Changing a nanobody against a LEA type 2 family protein

The target was a LEA type 2 family protein from Gammaproteobacteria, possibly just one domain of it.

Target sequence: MAHFIHRLIQLTALCALLSACAGITYHAEPPQISLNNLRLVDAQLFEQHYELTLRVQNTNDTPLYIKGLSYQLTINGTEFAHGVSQHAIDIAPYAEQFVTVSLISNTLGVIQQIQQVSQSNQQAVHFSLSGNISMGAINLATPLYSVPFRKEGAINLADLMPVKGTN

The binder was a nanobody (VHH) of 118 residues, with three variable loops, CDR1 to CDR3, on a supporting framework.

Starting design: QVQLVESGGGLVQAGGSLRLSCVVSGSTFDFFLVGWYRQAPGKQRELVAAIFSGGITFYVDSVKGRFTISKDNAKKTVYLQMNSLKPEDTADYFCNLIEKKNLLASVWGQGTQVTVSS

Structure prediction before any mutation:
Amino acid sequence: MAHFIHRLIQLTALCALLSACAGITYHAEPPQISLNNLRLVDAQLFEQHYELTLRVQNTNDTPLYIKGLSYQLTINGTEFAHGVSQHAIDIAPYAEQFVTVSLISNTLGVIQQIQQVSQSNQQAVHFSLSGNISMGAINLATPLYSVPFRKEGAINLADLMPVKGTN
Amino acid sequence: QVQLVESGGGLVQAGGSLRLSCVVSGSTFDFFLVGWYRQAPGKQRELVAAIFSGGITFYVDSVKGRFTISKDNAKKTVYLQMNSLKPEDTADYFCNLIEKKNLLASVWGQGTQVTVSS
């Protein structure tokens, strides 16, 4: 009887310690990623090269150490371009950085986007930027974990159309 | 600032022809894409034809073989030659320009009216 109760108390204490450690080990929010600019750098016959400028924000009170990014830009549900970056990015607490990365698309993908817009009754262009962020620690070469990200937006073409003057 | 001015619209009988012009100012004419769009009364805007700066063109099925998009780099102008016009082609026609330096933004012109009578 006493031995069983003592072992039960020990097991309960161990479970409480494990729960406390698990609660302490995760406090950081993933970085916030948004599109800042997209420009054409080089146009080849069947392949288009772009520069994507990302705004990467750290909303935490601790620094973030980004070891790499993989990303895909989708427009109206169709892949427009994709790329990867292994450039290390260190972001101070509550700070941001603008990161320029490469994207590659093909000429057929651009033509398909034009066809999709022409067949739609929607007046907005929807985009999705998604991928994975390889996270690490200061002065460590090896990434520690990876987090997914997804940022969506729309450009309302009707807001950009000039208003035809009445008569 | 980049600005677009369309011209060349008007009233024409079915089977006739018009040439629309989109004059680009405030840029080096180093665009990614210029498109012609149209909007009929009560309808949503639709793409008609597009041209890339390298000269590749695109047309929607309803205008293939009748419309031709082209450019003149010296005049910084994009044209839409519209042949064999039909009453269904009646609309406001607008050009749109996307610059190579920022593909997330575009510039619209004010539009030019095309009316095709039967």
């Amino acid at each position: 009887m006493a031995h069983f109760i003592h072992r039960l108390i020990q097991l309960t204490a161990l479970c409480a310690l494990l729960s406390a450690c698990a609660g302490i080990t995760y406090h950081a929010e993933p970085p916030q990623i948004s599109l800042n600019n997209l420009r054409l750098v080089d146009a080849q016959l069947f392949e288009q090269h772009y520069e994507l400028t990302l705004r990467v924000q750290n909303t935490n009170d601790t620094p973030l150490y980004i070891k790499g990014l993989s990303y895909q830009l989708t427009i109206n549900g169709t892949e427009f371009a994709h790329g990867v970056s292994q450039h290390a990015i260190d972001i101070a607490p509550y700070a941001e950085q603008f990161v320029t990365v490469s994207l590659i698309s093909n000429t057929l993908g651009v033509i398909q986007q034009i066809q999709q817009v022409s067949q739609s009754n929607q007046q907005a262009v929807h985009f999705s930027l998604s991928g994975n962020i390889s996270m690490g620690a200061i002065n460590l070469a090896t990434p520690l974990y990876s987090v997914p990200f997804r940022k969506e937006g729309a450009i309302n073409l009707a807001d950009l159309m000039p208003v035809k003057g009445t008569n | 600032q980049v600005q677009l001015v369309e011209s060349g619209g008007g009233l024409v009988q079915a089977g006739g022809s018009l040439r629309l012009s989109c004059v680009v100012s405030g840029s080096t004419f180093d665009f990614f894409l210029v498109g012609w769009y149209r909007q009929a009364p009560g309808k949503q805007r639709e793409l008609v034809a597009a041209i890339f700066s390298g000269g590749i063109t695109f047309y929607v099925d309803s205008v293939k073989g009748r419309f031709t998009i082209s450019k003149d780099n010296a005049k910084k102008t994009v044209y839409l030659q519209m042949n064999s016009l039909k009453p269904e082609d009646t609309a406001d026609y607008f050009c749109n320009l996307i610059e190579k330096k920022n593909l997330l933004a575009s510039v619209w012109g004010q539009g030019t009216q095309v009316t095709v009578s039967s």

The starting design had no reliably predicted position on the target. All structures and gains or losses in binding here were computed, not measured. Each mutant was made from the running best and compared with it. Changes always refer to the binder, and numbering runs sequentially along each chain rather than following an antibody scheme.

1. F58D, in CDR2, came out behind the starting design in the prediction. It replaced an aromatic ring with a short, negatively charged side chain. Neither design could be placed reliably on the target, so there were no contacts to explain the difference.

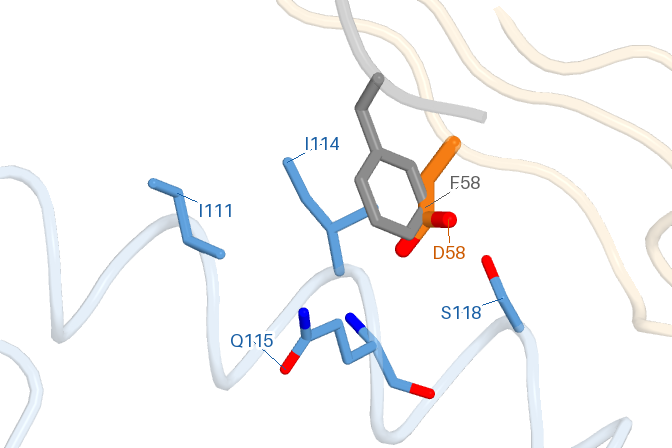
F58D near target I111, I114, Q115 and S118, with the old side chain in gray, the new one in orange and the target's residues in blue. Only one of the repeated predictions is pictured each time, with dashes for its possible hydrogen bonds; only those that persist from model to model count as bonds in the text.

2. L103A, in CDR3, was a poorer predicted binder than the starting design. Trimming leucine to a methyl group removed nonpolar surface that might have been useful, but the placement remained too uncertain to tell. The starting design stayed the running best.

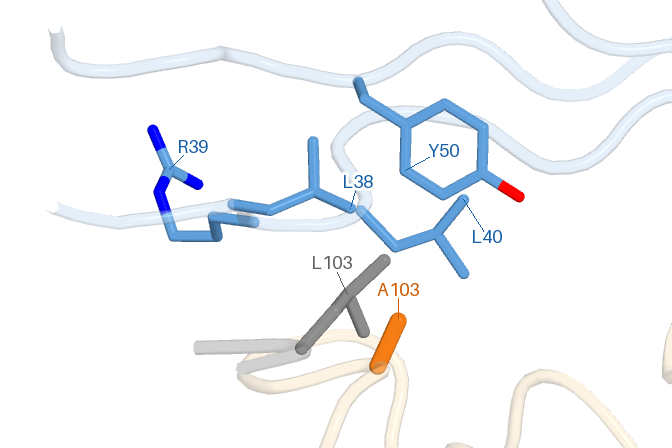
L103A with target L38, R39, L40 and Y50.

3. With F58W/K100A, in CDR2 and CDR3, the modelled interaction got much stronger. The binder now settled into a definite position. Its W58 lay against I111 and Q115 on a target helix, while its A100 rested on L40 in a target strand and formed a backbone-to-backbone hydrogen bond with it. Tryptophan offered a broader face to the helix, and losing the long, charged lysine may have let CDR3 approach the strand. Since the changes came together, neither could be credited alone. Both were carried forward in the new running best.

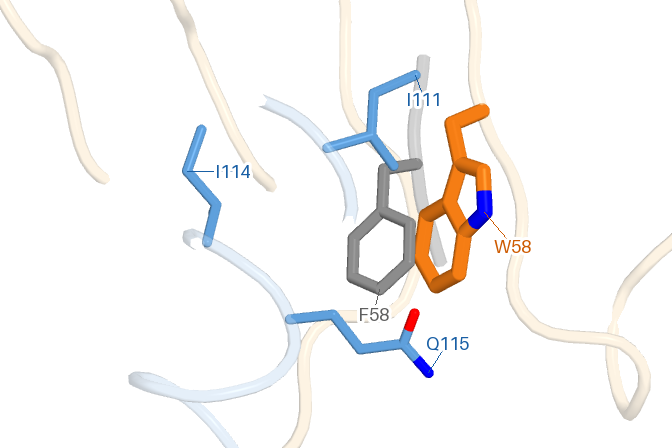
F58W with target I111, I114 and Q115.

4. A100Q came out far behind in the prediction. The binder's alanine had packed and hydrogen-bonded against target L40, whereas the glutamine mutant had no dependable placement. Glutamine has the same backbone groups, so its side chain was the likely difficulty. Together with the earlier lysine, it suggested that long, polar residues fitted badly this close to the strand.

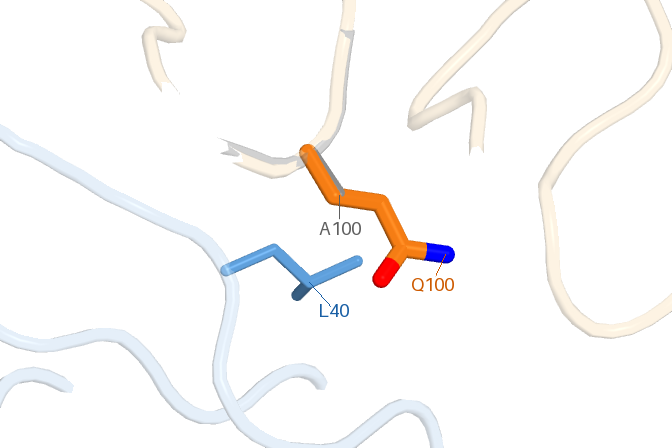
A100Q beside target L40.

5. F32R, in CDR1, made a much poorer predicted binder. The phenylalanine had rested against target L40 and Y50, and with arginine the binding position became uncertain. A flat, nonpolar ring suits a leucine and a tyrosine well, while a charge in the same place would probably have been costly to shield from water.

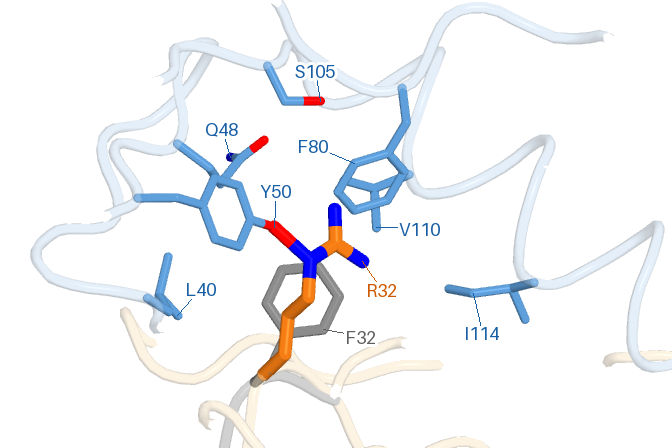
F32R among target residues including L40, Y50, F80 and V110.

6. F52L, in CDR2, came out ahead in the prediction. The phenylalanine had contacted I111 and I114 on the target helix, and the leucine met V110 instead. The side chain remained hydrophobic but was smaller and more flexible, which may have let it sit more comfortably among the helix's branched residues. This mutant became the running best.

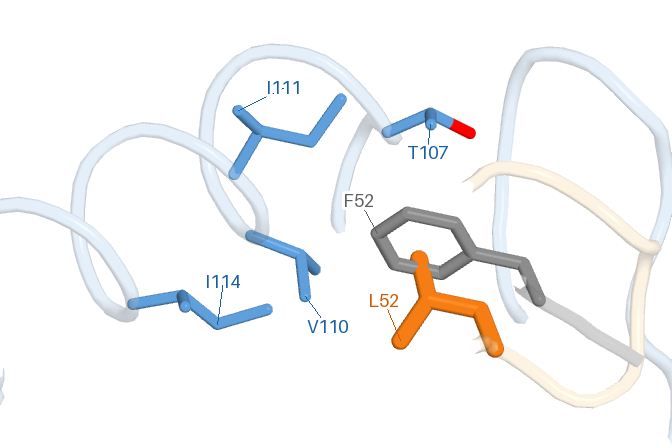
F52L with target T107, V110, I111 and I114.

7. F31L, in CDR1, weakened the modelled interaction. The phenylalanine had only grazed target L40, and the leucine made no consistent contact. Elsewhere, binder Y37 gained a contact with target S118, and binder W58 traded target I114 for I111. Binder I56 left target I111, and binder Q44 lost its hydrogen bond to target N121. These scattered shifts suggested that the ring had helped position the binder, though they did not single out a cause.

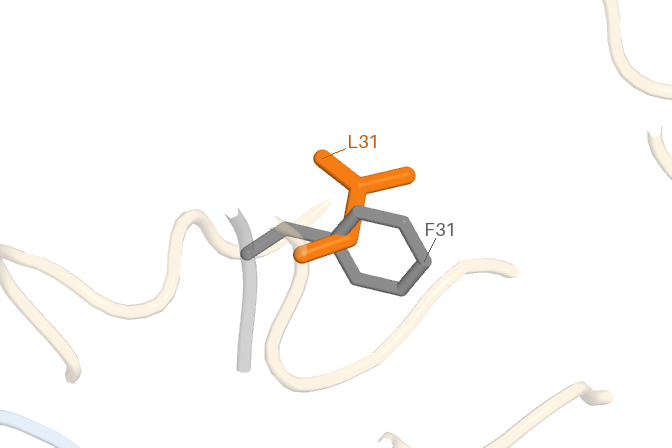
F31L, with no target residue close enough to be drawn.

8. L104Q, in CDR3, fell far behind in the prediction. The leucine had lain against L35 and N37 on the target strand, and the mutant could no longer be placed with confidence. Glutamine is not far from leucine in size, so polarity was the more likely problem: an amide needs hydrogen-bond partners, which the side chain of target L35 cannot supply.

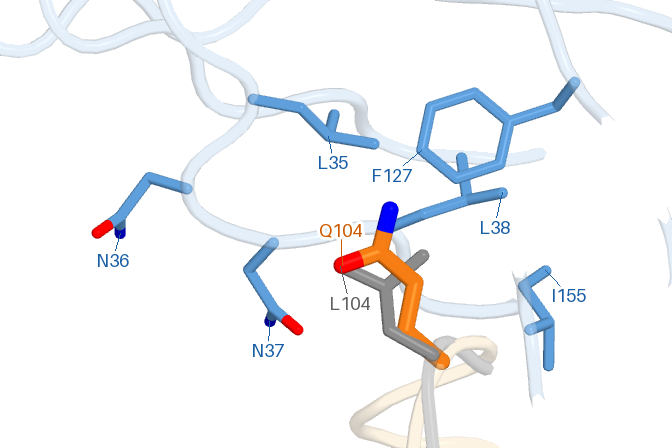
L104Q, laid onto the earlier design's pose, with target residues including L35, N37, L38 and I155.

9. F31M/L52N, in CDR1 and CDR2, was a far poorer predicted binder. Binder F31 had brushed target L40 and binder L52 had packed against target V110, but the mutant had no settled position. Polar asparagine seemed an unlikely partner for valine. However, replacing F31 had already proved costly once, so either change or both could have been responsible.

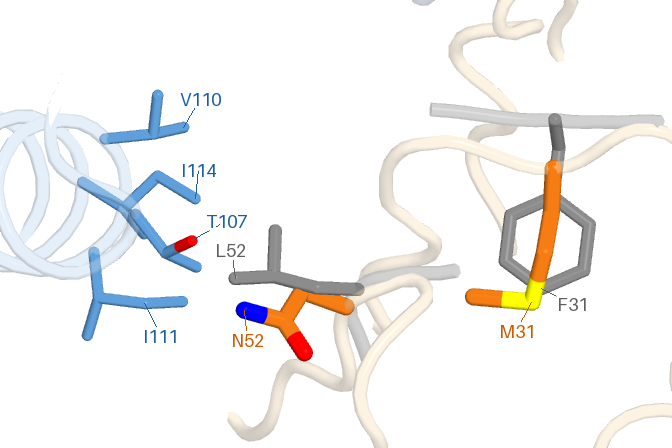
L52N/F31M with target T107, V110, I111 and I114.

10. With W58D, the modelled interaction got much weaker. In the running best, this CDR2 tryptophan covered target I114, Q115 and S118 and hydrogen-bonded to Q115. With aspartate, no reliable arrangement emerged. The change removed a broad packing surface and would have put a charge near the helix's isoleucines, a plausible reason why aspartate fared badly here on both occasions.

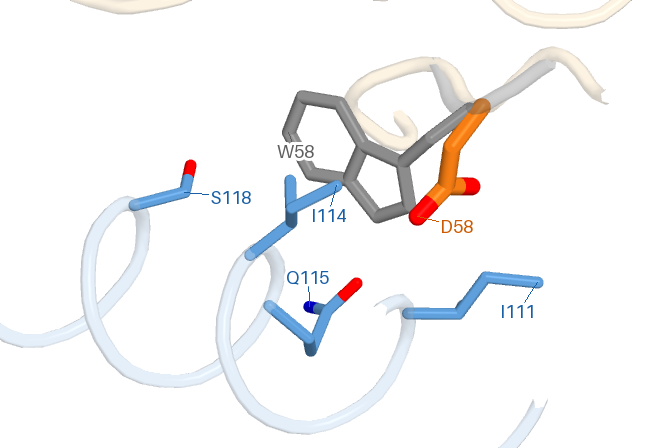
W58D, laid onto the earlier design's pose, with target I111, I114, Q115 and S118.

11. N96Y, at the base of CDR3, came out about level in the prediction. The asparagine had made no lasting contact with the target, and the tyrosine only just reached target L157. Binder D92, in the framework, also gained a contact with target K164. There was apparently room for a ring but little for it to pack against, and the change was not kept.

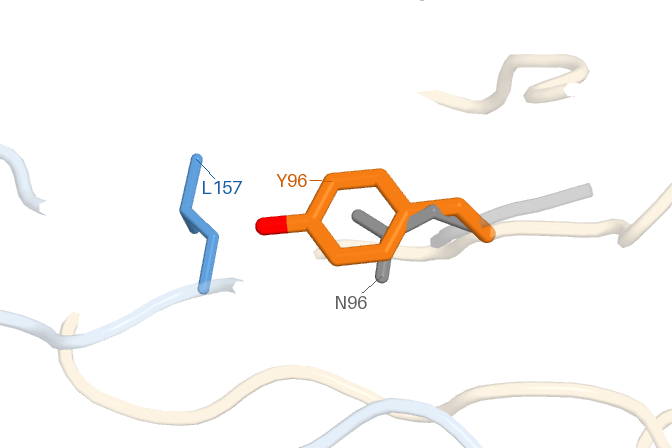
N96Y near target L157.

12. N96G made the modelled interaction much weaker. Neither asparagine nor glycine touched the target consistently, so direct contacts did not explain the loss. Binder F32 gained target V110 and binder W58 moved from target I114 to I111, while binder I56 lost target I111 and the bond from binder Q44 to target N121 disappeared. Since tyrosine had been tolerated, one possibility was that glycine made the base of CDR3 too flexible.

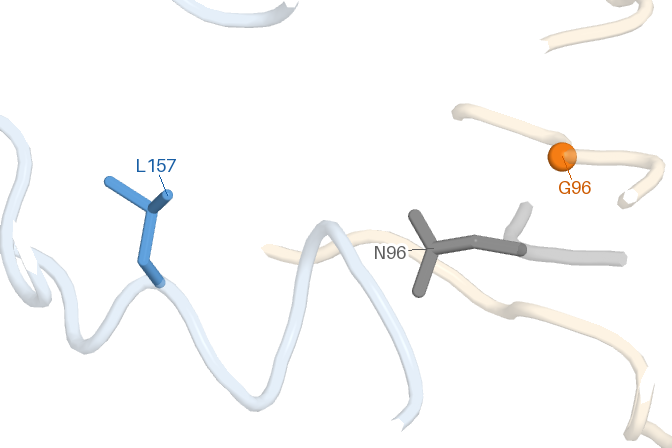
N96G near target L157.

13. W58V left predicted binding about the same. Tryptophan had covered target I114, Q115 and S118, whereas valine met I111, I114 and Q115 and gave up the hydrogen bond to Q115. Binder L47 took over the contact with target S118, binder D92 reached target K164, and binder Q44 lost its bond to target N121. Set beside aspartate, valine suggested that nonpolar character mattered more here than size or hydrogen bonding. The running best kept W58.

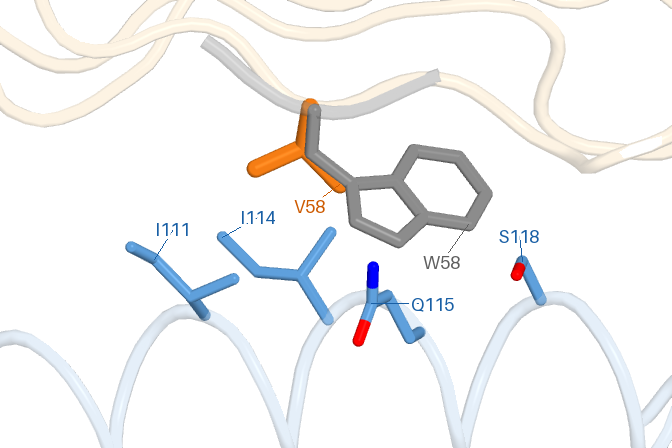
W58V with target I111, I114, Q115 and S118.

14. S53A/W58F, both in CDR2, was neither a better nor a poorer predicted binder to any clear degree. Alanine, like serine, only skimmed target L40 and A43. Phenylalanine kept target I114 and Q115 but lost S118 and the hydrogen bond. Binder L47 picked up target S118 and binder L52 reached target I114, while binder Q44 again lost its bond to target N121. Neither change was kept. That the original phenylalanine could return hinted that K100A had supplied much of the gain in mutant 3, although the other differences prevented a clean comparison.

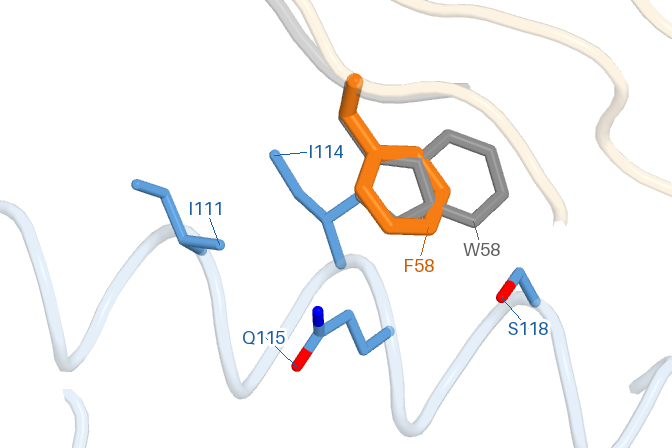
W58F with target I111, I114, Q115 and S118.

15. L103T, in CDR3, came out far behind in the prediction. Leucine had packed against target L38, R39, L40 and Y50, with a backbone-to-backbone hydrogen bond to L38. Threonine kept that bond and added another to the L38 backbone, but lost the packing. Binder L47 gained target I114, and binder Q44 lost its bond to target N121. Extra hydrogen bonding evidently did not make up for the missing nonpolar bulk, a reading that also fitted the earlier result with alanine.

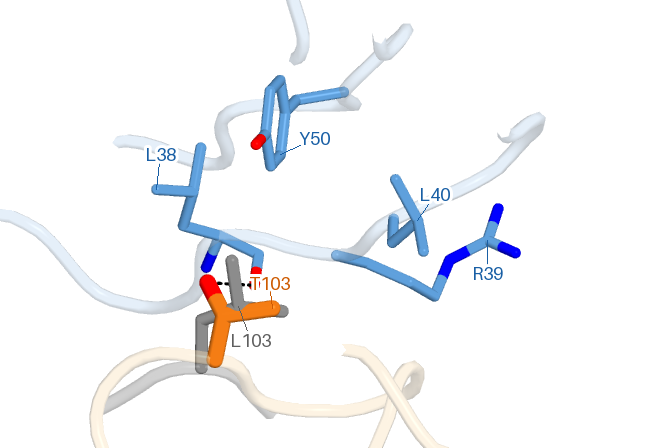
L103T with target L38, R39, L40 and Y50.

16. G54W, in CDR2, was a better predicted binder. Glycine had scarcely reached target A43, whereas tryptophan lay against target A43, L45 and Q48 and hydrogen-bonded to T107. Binder L52 also gained target I114, although binder A100 and L103 stopped packing against target L40. The large ring appeared to fill unused space between the target's strand region and its helix, with its NH available as a hydrogen-bond donor. This mutant became the running best.

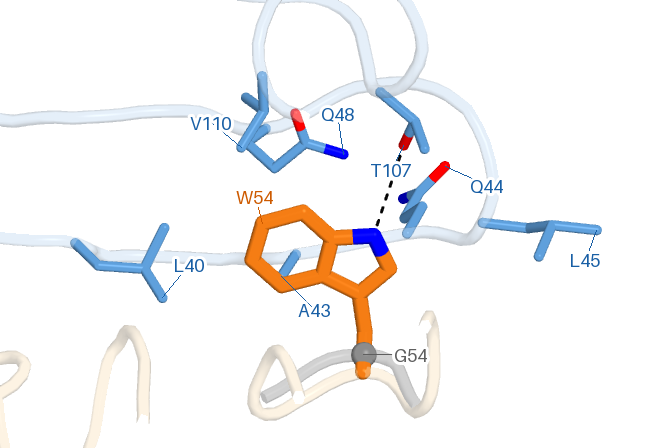
G54W among target residues including A43, L45, Q48 and T107.

17. With F32M, in CDR1, the modelled interaction got much weaker. Phenylalanine had packed against target L40 and Y50, but methionine held no consistent contact. The effect spread to CDR2, where binder W54 lost target L45 and its hydrogen bond to target T107, and binder I56 lost T107 too. Since both methionine and arginine had fared badly, the position seemed to need the ring's flat, rigid shape as well as its nonpolar character.

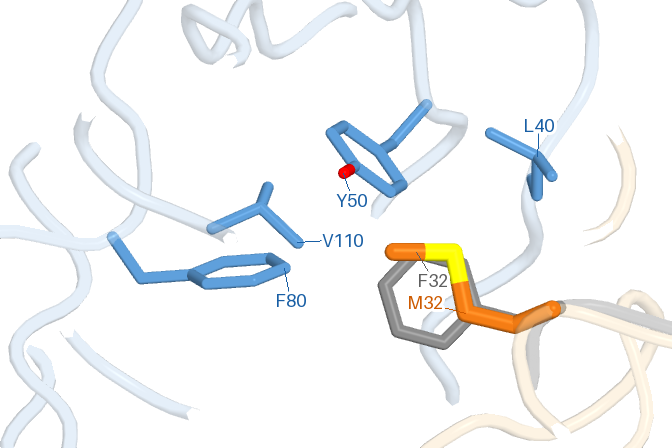
F32M with target L40, Y50, F80 and V110.

The best design overall was mutant 16, which carried F52L/G54W/F58W/K100A. It came out far ahead of the starting design in the prediction, and its interface was modelled with confidence.

Final design: QVQLVESGGGLVQAGGSLRLSCVVSGSTFDFFLVGWYRQAPGKQRELVAAILSWGITWYVDSVKGRFTISKDNAKKTVYLQMNSLKPEDTADYFCNLIEAKNLLASVWGQGTQVTVSS

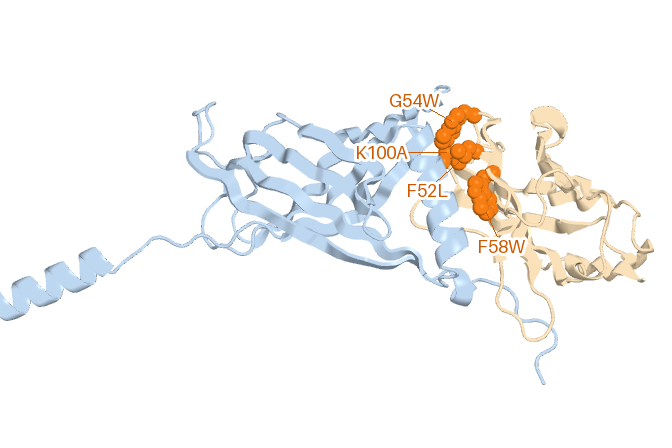
The whole final complex, with the target in pale blue, the binder in pale orange and the side chains that differ from the start as orange spheres.

Along the target strand from L35 to L40, the predictions favored backbone hydrogen bonds supported by nonpolar packing. Binder A100, K101 and L103 supplied those bonds, to target L40, N37 and L38 respectively. The preferred side chains were a small alanine at binder position 100, leucines at 103 and 104, and phenylalanine at 32 against target L40 and Y50.

On the target helix from T107 to S118, they favored a hydrophobic surface, provided by binder L33, L52, I56 and W58. Leucine did better than phenylalanine at binder position 52, position 58 accepted nonpolar residues of quite different sizes, and tryptophan at 54 linked the helix to target A43, L45 and Q48. Binder Q44 also met target N121, and binder R45, D92, F94 and W108 met the target's L157 to K164 stretch, though none of these positions was varied.

The predictions argued against long, polar side chains at binder position 100, aspartate at 58, and small or polar replacements for the CDR3 leucines. They also favored keeping the rings at binder positions 31 and 32 and avoiding glycine at 96, even though positions 31 and 96 had little or no contact with the target.